The target is a Dabb family protein from an unclassified Aureispira, and the sequence given may be just one domain of it.

Target sequence: MGCKLEKMLRHIVLFKIFDPEHNIPKAMAFFYTLPEIEEVQHFSLQQDQDSILLYTEFESKAALKIYLEHDIHTEVKRNTERLIEEKKIFDF

Starting minibinder sequence: SEIEEIIELLKKLGFSDETIEKVEKFLKKFEEYEKEAESSSESEEIKEEAKRFAFKIVKMVLDKVKTDEQEEIAPELFLLLFEFVEKVLKQ

Modelled complex:
Amino acid sequence: MGCKLEKMLRHIVLFKIFDPEHNIPKAMAFFYTLPEIEEVQHFSLQQDQDSILLYTEFESKAALKIYLEHDIHTEVKRNTERLIEEKKIFDF
Amino acid sequence: SEIEEIIELLKKLGFSDETIEKVEKFLKKFEEYEKEAESSSESEEIKEEAKRFAFKIVKMVLDKVKTDEQEEIAPELFLLLFEFVEKVLKQ
Repeated sequence: MGCKLEKMLRHIVLFKIFDPEHNIPKAMAFFYTLPEIEEVQHFSLQQDQDSILLYTEFESKAALKIYLEHDIHTEVKRNTERLIEEKKIFDF
Repeated sequence: SEIEEIIELLKKLGFSDETIEKVEKFLKKFEEYEKEAESSSESEEIKEEAKRFAFKIVKMVLDKVKTDEQEEIAPELFLLLFEFVEKVLKQ
């Protein structure tokens, strides 16, 4: 009856990458460390010629905030921000 | 049906009839493949393929969305799409 009480928060980010042939592999390597963060309940990366789609799930907005402020996430952001031309974020 | 709702929202976002037909075909294909899977290995591969296709749709939509109206439609589409994928992924 109430089996949907624990709806996951989805955090989806589309990254458009500068010089994608050389930089997508670099960015992907950093992004693959993100699931080490305990709060990440589901993790998927997909790529095409110029973009990376990062899909994550969290138990709550509080869990997402912990993820965004986590040292690993900060390290990934620091190492990839110069590679990213544009990003779009959807949380739902 | 969920596929029909997804198609309606793609039309509202302004995708061509050709693109919409391709998406509909793939979504119906995943429903058929899940029923026909003969092993847990085949079922898992179909689920991963459905997930990758869903992410491709998400990327396509995010690249298309420009207006505030389109930005309001996209989350509804993503909810329906991921509910569809979860249905295909569940035992």

All structures and outcomes below are computed predictions, and none has been checked by experiment.

The first design combines K47→R in the binder's helix 3 with P75→K and E83→D in helix 4. The starting binder has no reliable placement on the target, so the old residues have no assignable contacts. Together, the mutations are likely to benefit binding, and all three are carried forward. The binder now settles into a defined position, with K75 against target F90 and F92, while R47 and D83 make no lasting contact. Removing a proline may steady helix 4, although no mutation is tested alone.

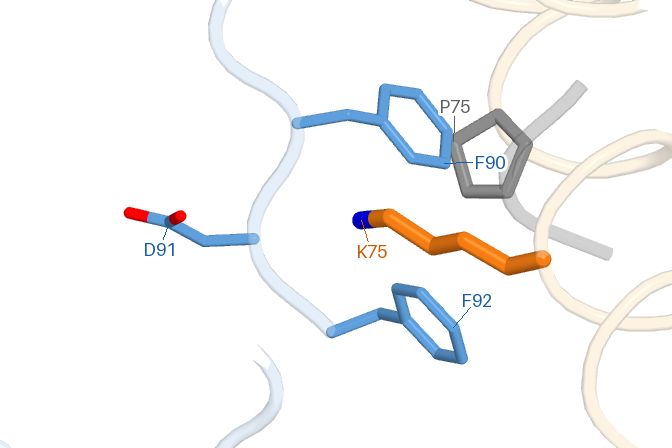
P75→K beside target F90, D91 and F92, with the old side chain in gray, the new one in orange and target residues in blue. In every panel, a dashed line is a polar contact in that particular model; only those that persist from model to model count as bonds in the text.

The second design makes R52→T and F55→S in helix 3, along with K75→L. Binder R52 grazes target Q46, F55 rests on target Q46 and L53, and K75 lies against the target's two phenylalanines. In predicted binding, this variant is severely impaired relative to the best design so far. It has no dependable pose. Serine may be too short to cover the patch under F55, but the other mutations could also be responsible.

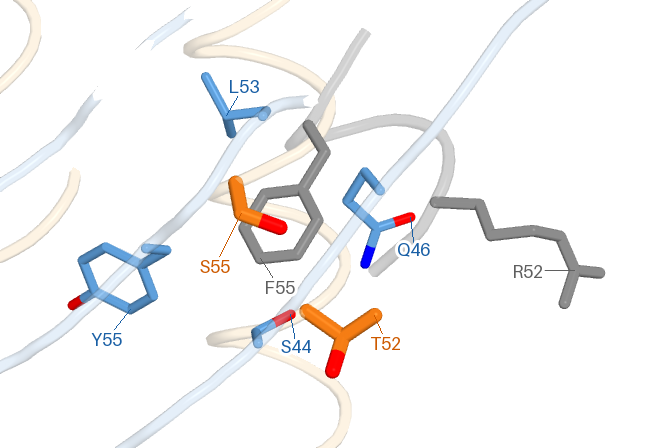
F55→S and R52→T, with target S44, Q46, L53 and Y55.

Next come K59→L, K75→E and F82→E. In helix 3, binder K59 touches target L14 and forms a salt bridge with D48. In helix 4, K75 meets target F90 and F92, and F82 lies against target R10, Y55 and F92. Given these mutations, the variant is expected to fall far short of the best design so far. No reliable complex emerges. Losing a charge pair while placing carboxylates beside aromatic rings is a plausible cause.

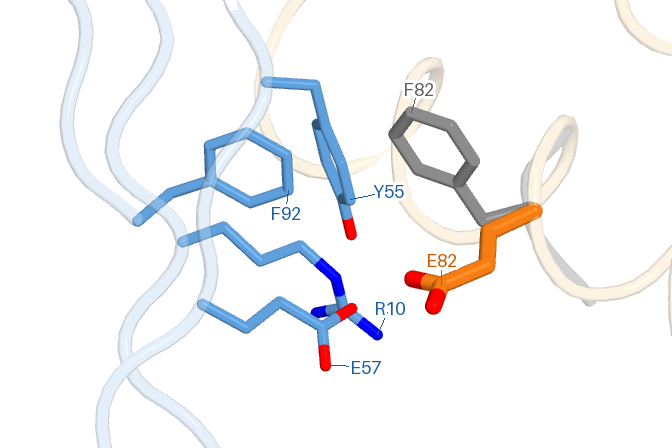
F82→E, with the variant overlaid on the earlier design's pose near target R10, Y55, E57 and F92.

F55→Q, on its own, replaces the binder ring that covers target Q46 and L53. Its predicted effect on binding is negligible, and it is not kept. The glutamine hydrogen-bonds to target S44 and Q46 and lies against Q46 and Y55, while binder V65 gains a backbone hydrogen bond to target K88. These polar contacts seem to compensate for the lost ring.

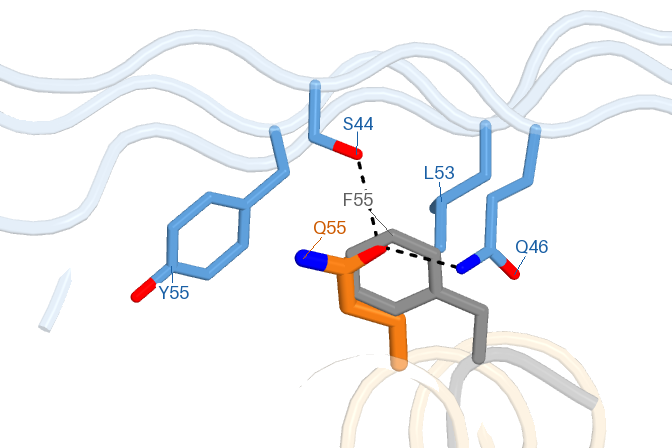
F55→Q among target S44, Q46, L53 and Y55.

The fifth design joins F55→H with E71→M and F82→W. Binder F55 covers target Q46 and L53, while in helix 4, E71 leans on target F90 and F82 meets target R10, Y55 and F92. With these mutations introduced, predicted affinity falls. The binder's position becomes uncertain. Three contact residues change together, so the loss cannot be assigned to any one.

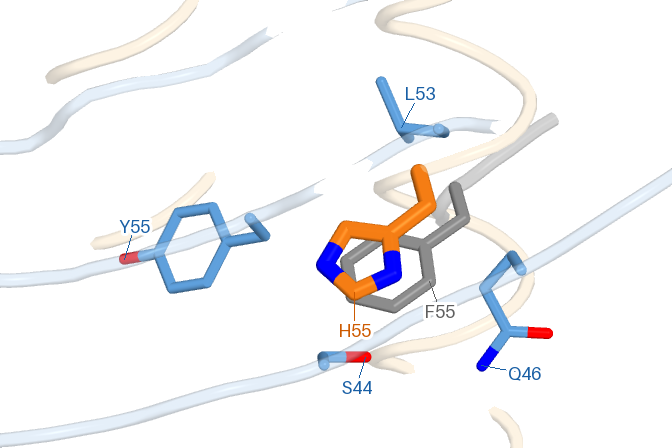
F55→H, shown with target S44, Q46, L53 and Y55.

K66→M alters the loop between binder helices 3 and 4, where the lysine has no persistent contact with the target. Following this mutation, the binder is predicted to bind about as strongly as before, and K66 stays. Methionine also finds no partner, which probably explains why the change matters so little.

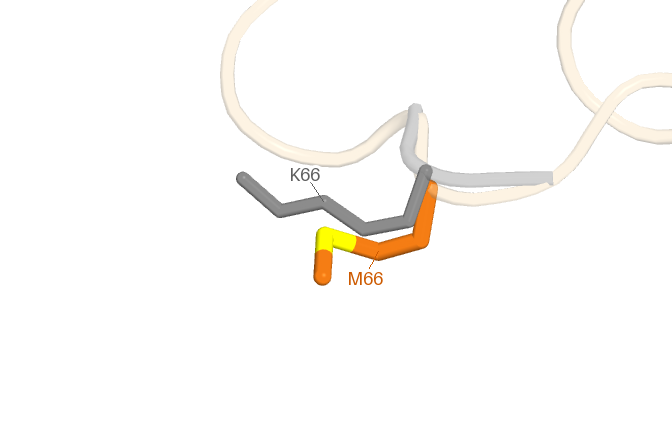
K66→M, with the old binder overlaid on the new pose and no target residue near enough to draw.

The seventh design changes helix 3 with V58→I, K59→E and L62→Y. Binder V58 brushes target I12 and L53, and K59 touches target L14 and pairs with D48. Binder L62 rests on target F90 and makes a backbone hydrogen bond to K88. The set is likely to be detrimental to binding compared with the best design so far. The model cannot place this variant with confidence. Glutamate may repel target D48, and tyrosine may be too bulky for position 62.

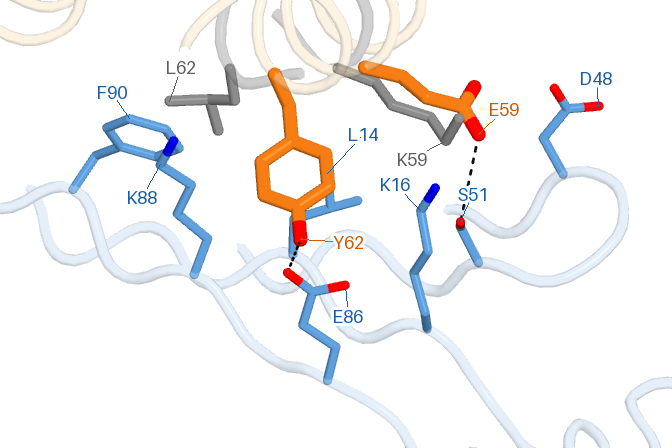
L62→Y and K59→E, with target L14, K16, D48, S51, E86, K88 and F90.

V58→I is then tried alone, enlarging the binder side chain that lightly touches target I12 and L53. Modelled binding is essentially unchanged, so valine is retained. Isoleucine sits against target L53 without apparent benefit. Its tolerance here suggests that the previous loss involves K59→E, L62→Y or both.

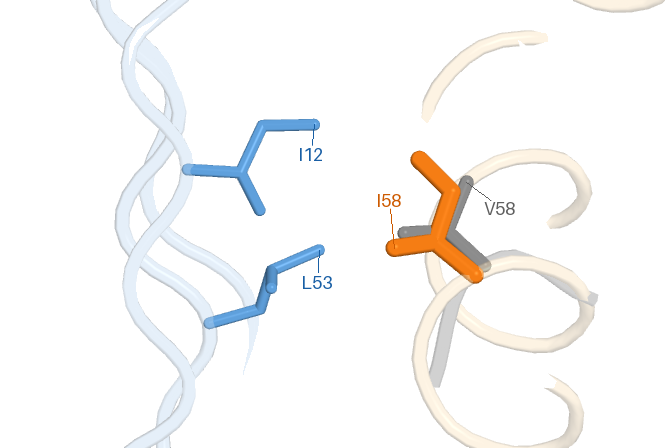
V58→I next to target I12 and L53.

The ninth design carries K59→Y, K66→W and F78→M. Binder K59 contacts target L14 and D48, K66 has no steady partner, and F78 in helix 4 lies on target F90 and F92. This variant is expected to bind less well than the best design so far. It has no well-defined pose. Every replacement of K59 has now accompanied a loss, which suggests that its salt bridge matters, although each came with other mutations. Removing the F78 ring may also contribute.

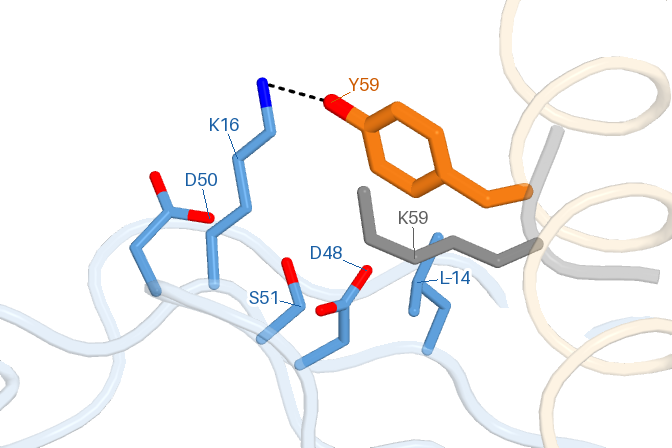
K59→Y near target L14, K16, D48, D50 and S51.

E71→S shortens the binder side chain that leans on target F90. The model finds no appreciable effect on binding, and the mutation is set aside. Serine only just reaches the ring, so close packing from position 71 appears dispensable.

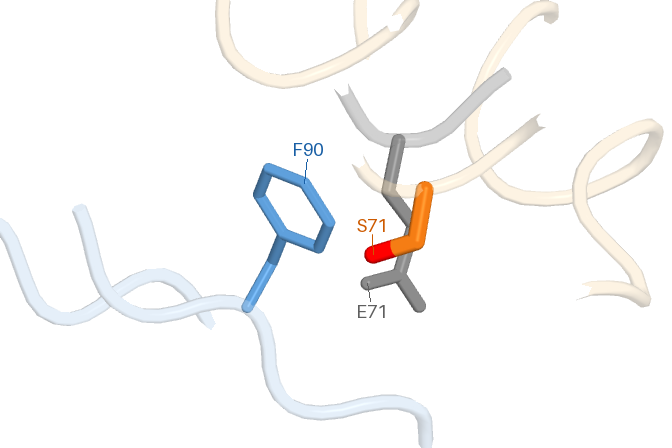
E71→S beside target F90.

L79→E puts a charge in helix 4, where the binder's leucine touches target F92. With it introduced, predicted affinity holds steady, and L79 remains. The glutamate keeps the F92 contact and forms a salt bridge with K7 in a target loop, while binder F55 gains contact with target Y55. The charge pair may only repay the cost of drawing glutamate partly out of water.

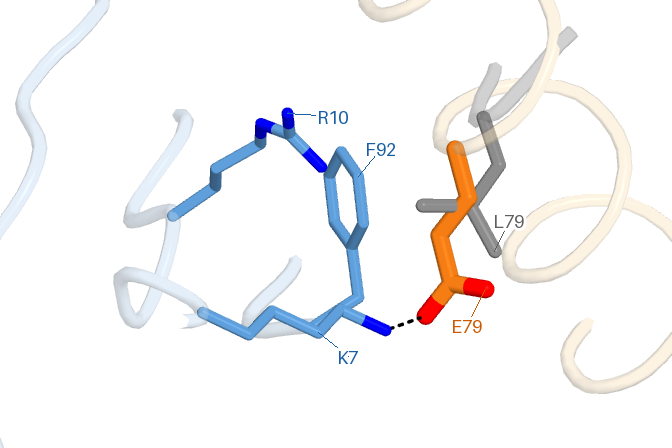
L79→E with target K7, R10 and F92.

K66→I returns to the binder's loop lysine, which does not engage the target. The resulting binder is expected to bind much as before, and the mutation is not adopted. Like methionine, isoleucine makes no stable contact, so the extra hydrophobic surface seems to go unused.

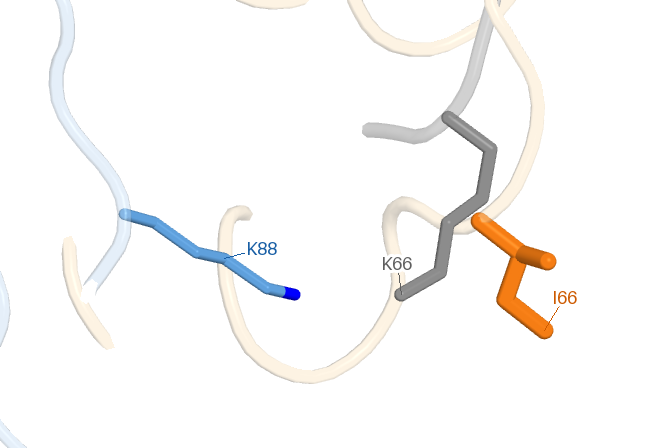
K66→I in the vicinity of target K88.

The thirteenth design combines V58→A, A74→K and F82→W. Binder V58 skims target I12 and L53, A74 in helix 4 sits on target F90, and F82 contacts target R10, Y55 and F92. The combination is likely to be neutral for binding, and it is not carried forward. The binder shifts, bringing W82 against target S44, Q46, L53 and Y55. Binder A58 has no steady contact and K74 scarcely reaches target F90. Binder K75 and F78 both leave that ring, and F78 gains target I12, L53 and Y55. The new packing appears to offset the old, so tryptophan can be accommodated at 82, at least in this combination.

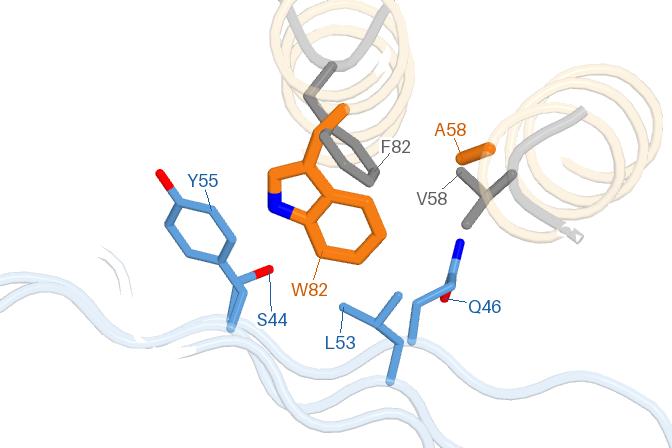
F82→W and V58→A, with the old binder overlaid on the new pose near target S44, Q46, L53 and Y55.

F55→N, L62→I and F82→G come next. Binder F55 covers target Q46 and L53, L62 meets target K88 and F90, and F82 lies on target R10, Y55 and F92. In terms of predicted binding, the variant is impaired. No trustworthy placement is found. Glycine removes a broad packing surface and tends to weaken helices, while asparagine may lack the reach of glutamine at 55. Neither explanation is tested separately.

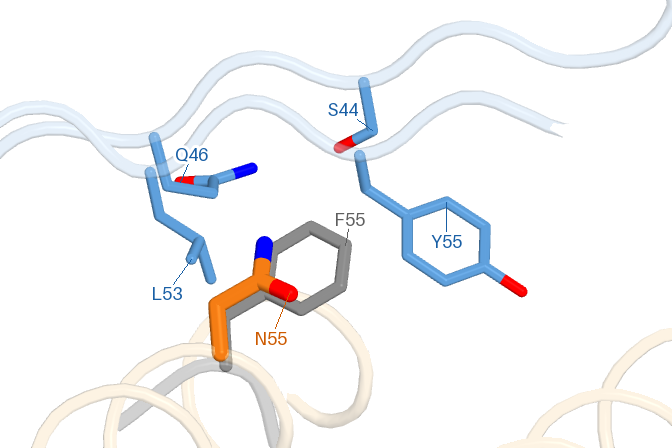
F55→N with target S44, Q46, L53 and Y55.

E71→L gives the binder a hydrophobic side chain where glutamate leans on target F90. Given this mutation, the variant is expected to fall short of the best design so far. Its pose is no longer reliable, and the contacts do not explain why. Serine is tolerated here, whereas leucine and the combination containing methionine lose ground, so the position may prefer a polar residue.

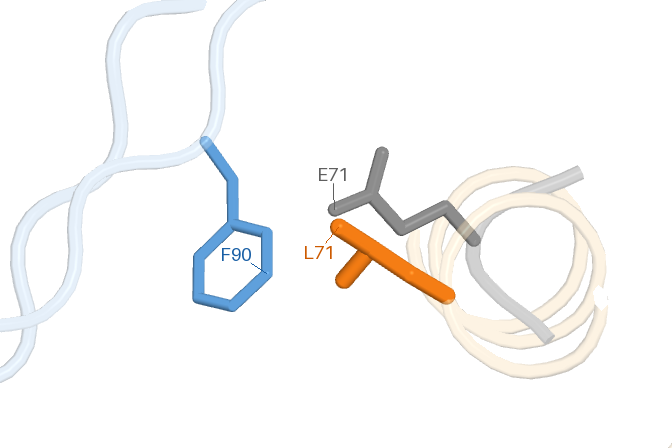
E71→L beside target F90.

R52→M removes a charge from helix 3, where the binder's arginine makes a glancing contact with target Q46. The computed effect on binding is close to nil, and R52 is kept. Methionine lies more fully against Q46, but covering this polar side chain seems to add little.

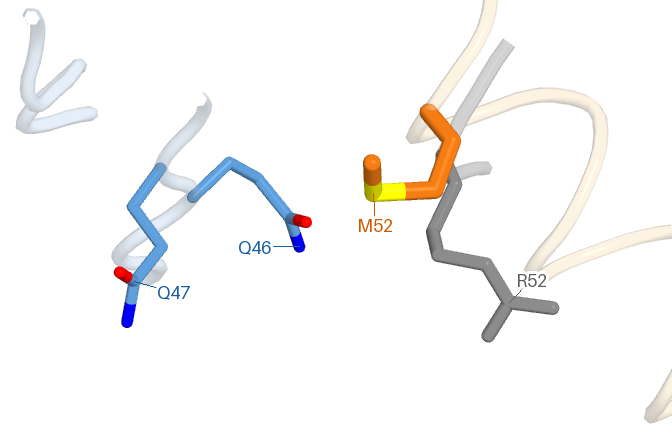
R52→M near target Q46 and Q47.

L62→A trims the helix 3 residue that rests on target F90 and hydrogen-bonds through its backbone to target K88. With this mutation introduced, predicted affinity rises sharply, and the variant becomes the best design so far. Alanine preserves both interactions. Binder F78 gains contact with target I12, while K75 leaves target F90. A smaller side chain probably lets the helices seat more snugly, which is consistent with the losses in designs carrying tyrosine or isoleucine here.

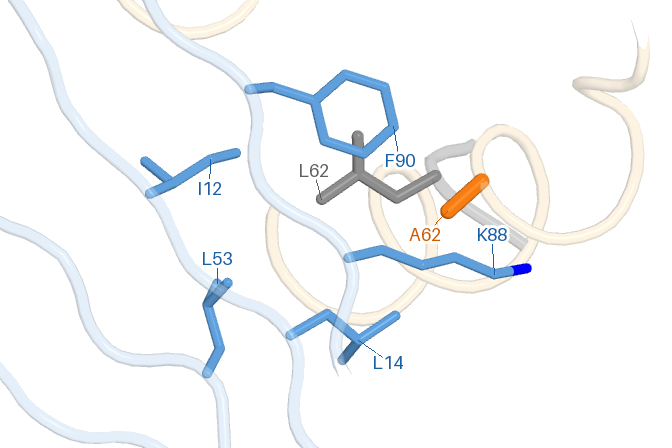
L62→A among target I12, L14, L53, K88 and F90.

This last design is the best overall. It carries K47→R, L62→A, P75→K and E83→D, has a confidently modelled interface, and is predicted to bind far better than the starting binder.

Final minibinder sequence: SEIEEIIELLKKLGFSDETIEKVEKFLKKFEEYEKEAESSSESEEIREEAKRFAFKIVKMVADKVKTDEQEEIAKELFLLLFDFVEKVLKQ

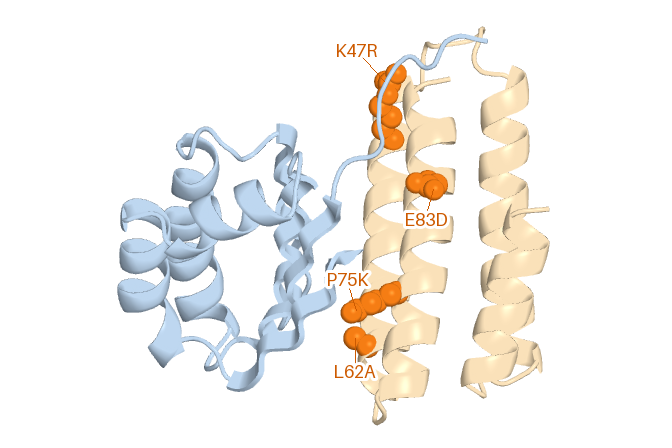
The whole final complex, with the target in pale blue, the binder in pale orange and side chains that differ from the start as orange spheres.

The predictions favor a binder that lays helices 3 and 4 across the hydrophobic face of the target's strands. Binder F78 covers target I12, F90 and F92, and F82 covers target R10, Y55 and F92, with V58 on target I12 and L79 on target K7 and F92. Binder F55 spans target Q46, Q47, D48, S51 and L53, although glutamine serves about as well when tried. The clearest preference is for a small residue at binder position 62, where alanine touches target F90 and keeps the backbone hydrogen bond to K88.

Around this core, the models favor complementary charges. Binder K59 lies on target L14 and pairs with the loop residues D48 and D50, binder D63 pairs with target K88, and binder D83 and E86 pair with target R10. Position 71, beside target F90, appears best kept polar.

The predictions argue against leucine at binder positions 62 and 71. Less certainly, because the evidence comes from combined mutations, they argue against other bulky residues at 62, removing the rings at 78 or 82, replacing K59, and placing proline, leucine or glutamate at 75. Added hydrophobic surface at 52, 58 or 66 brings no predicted gain.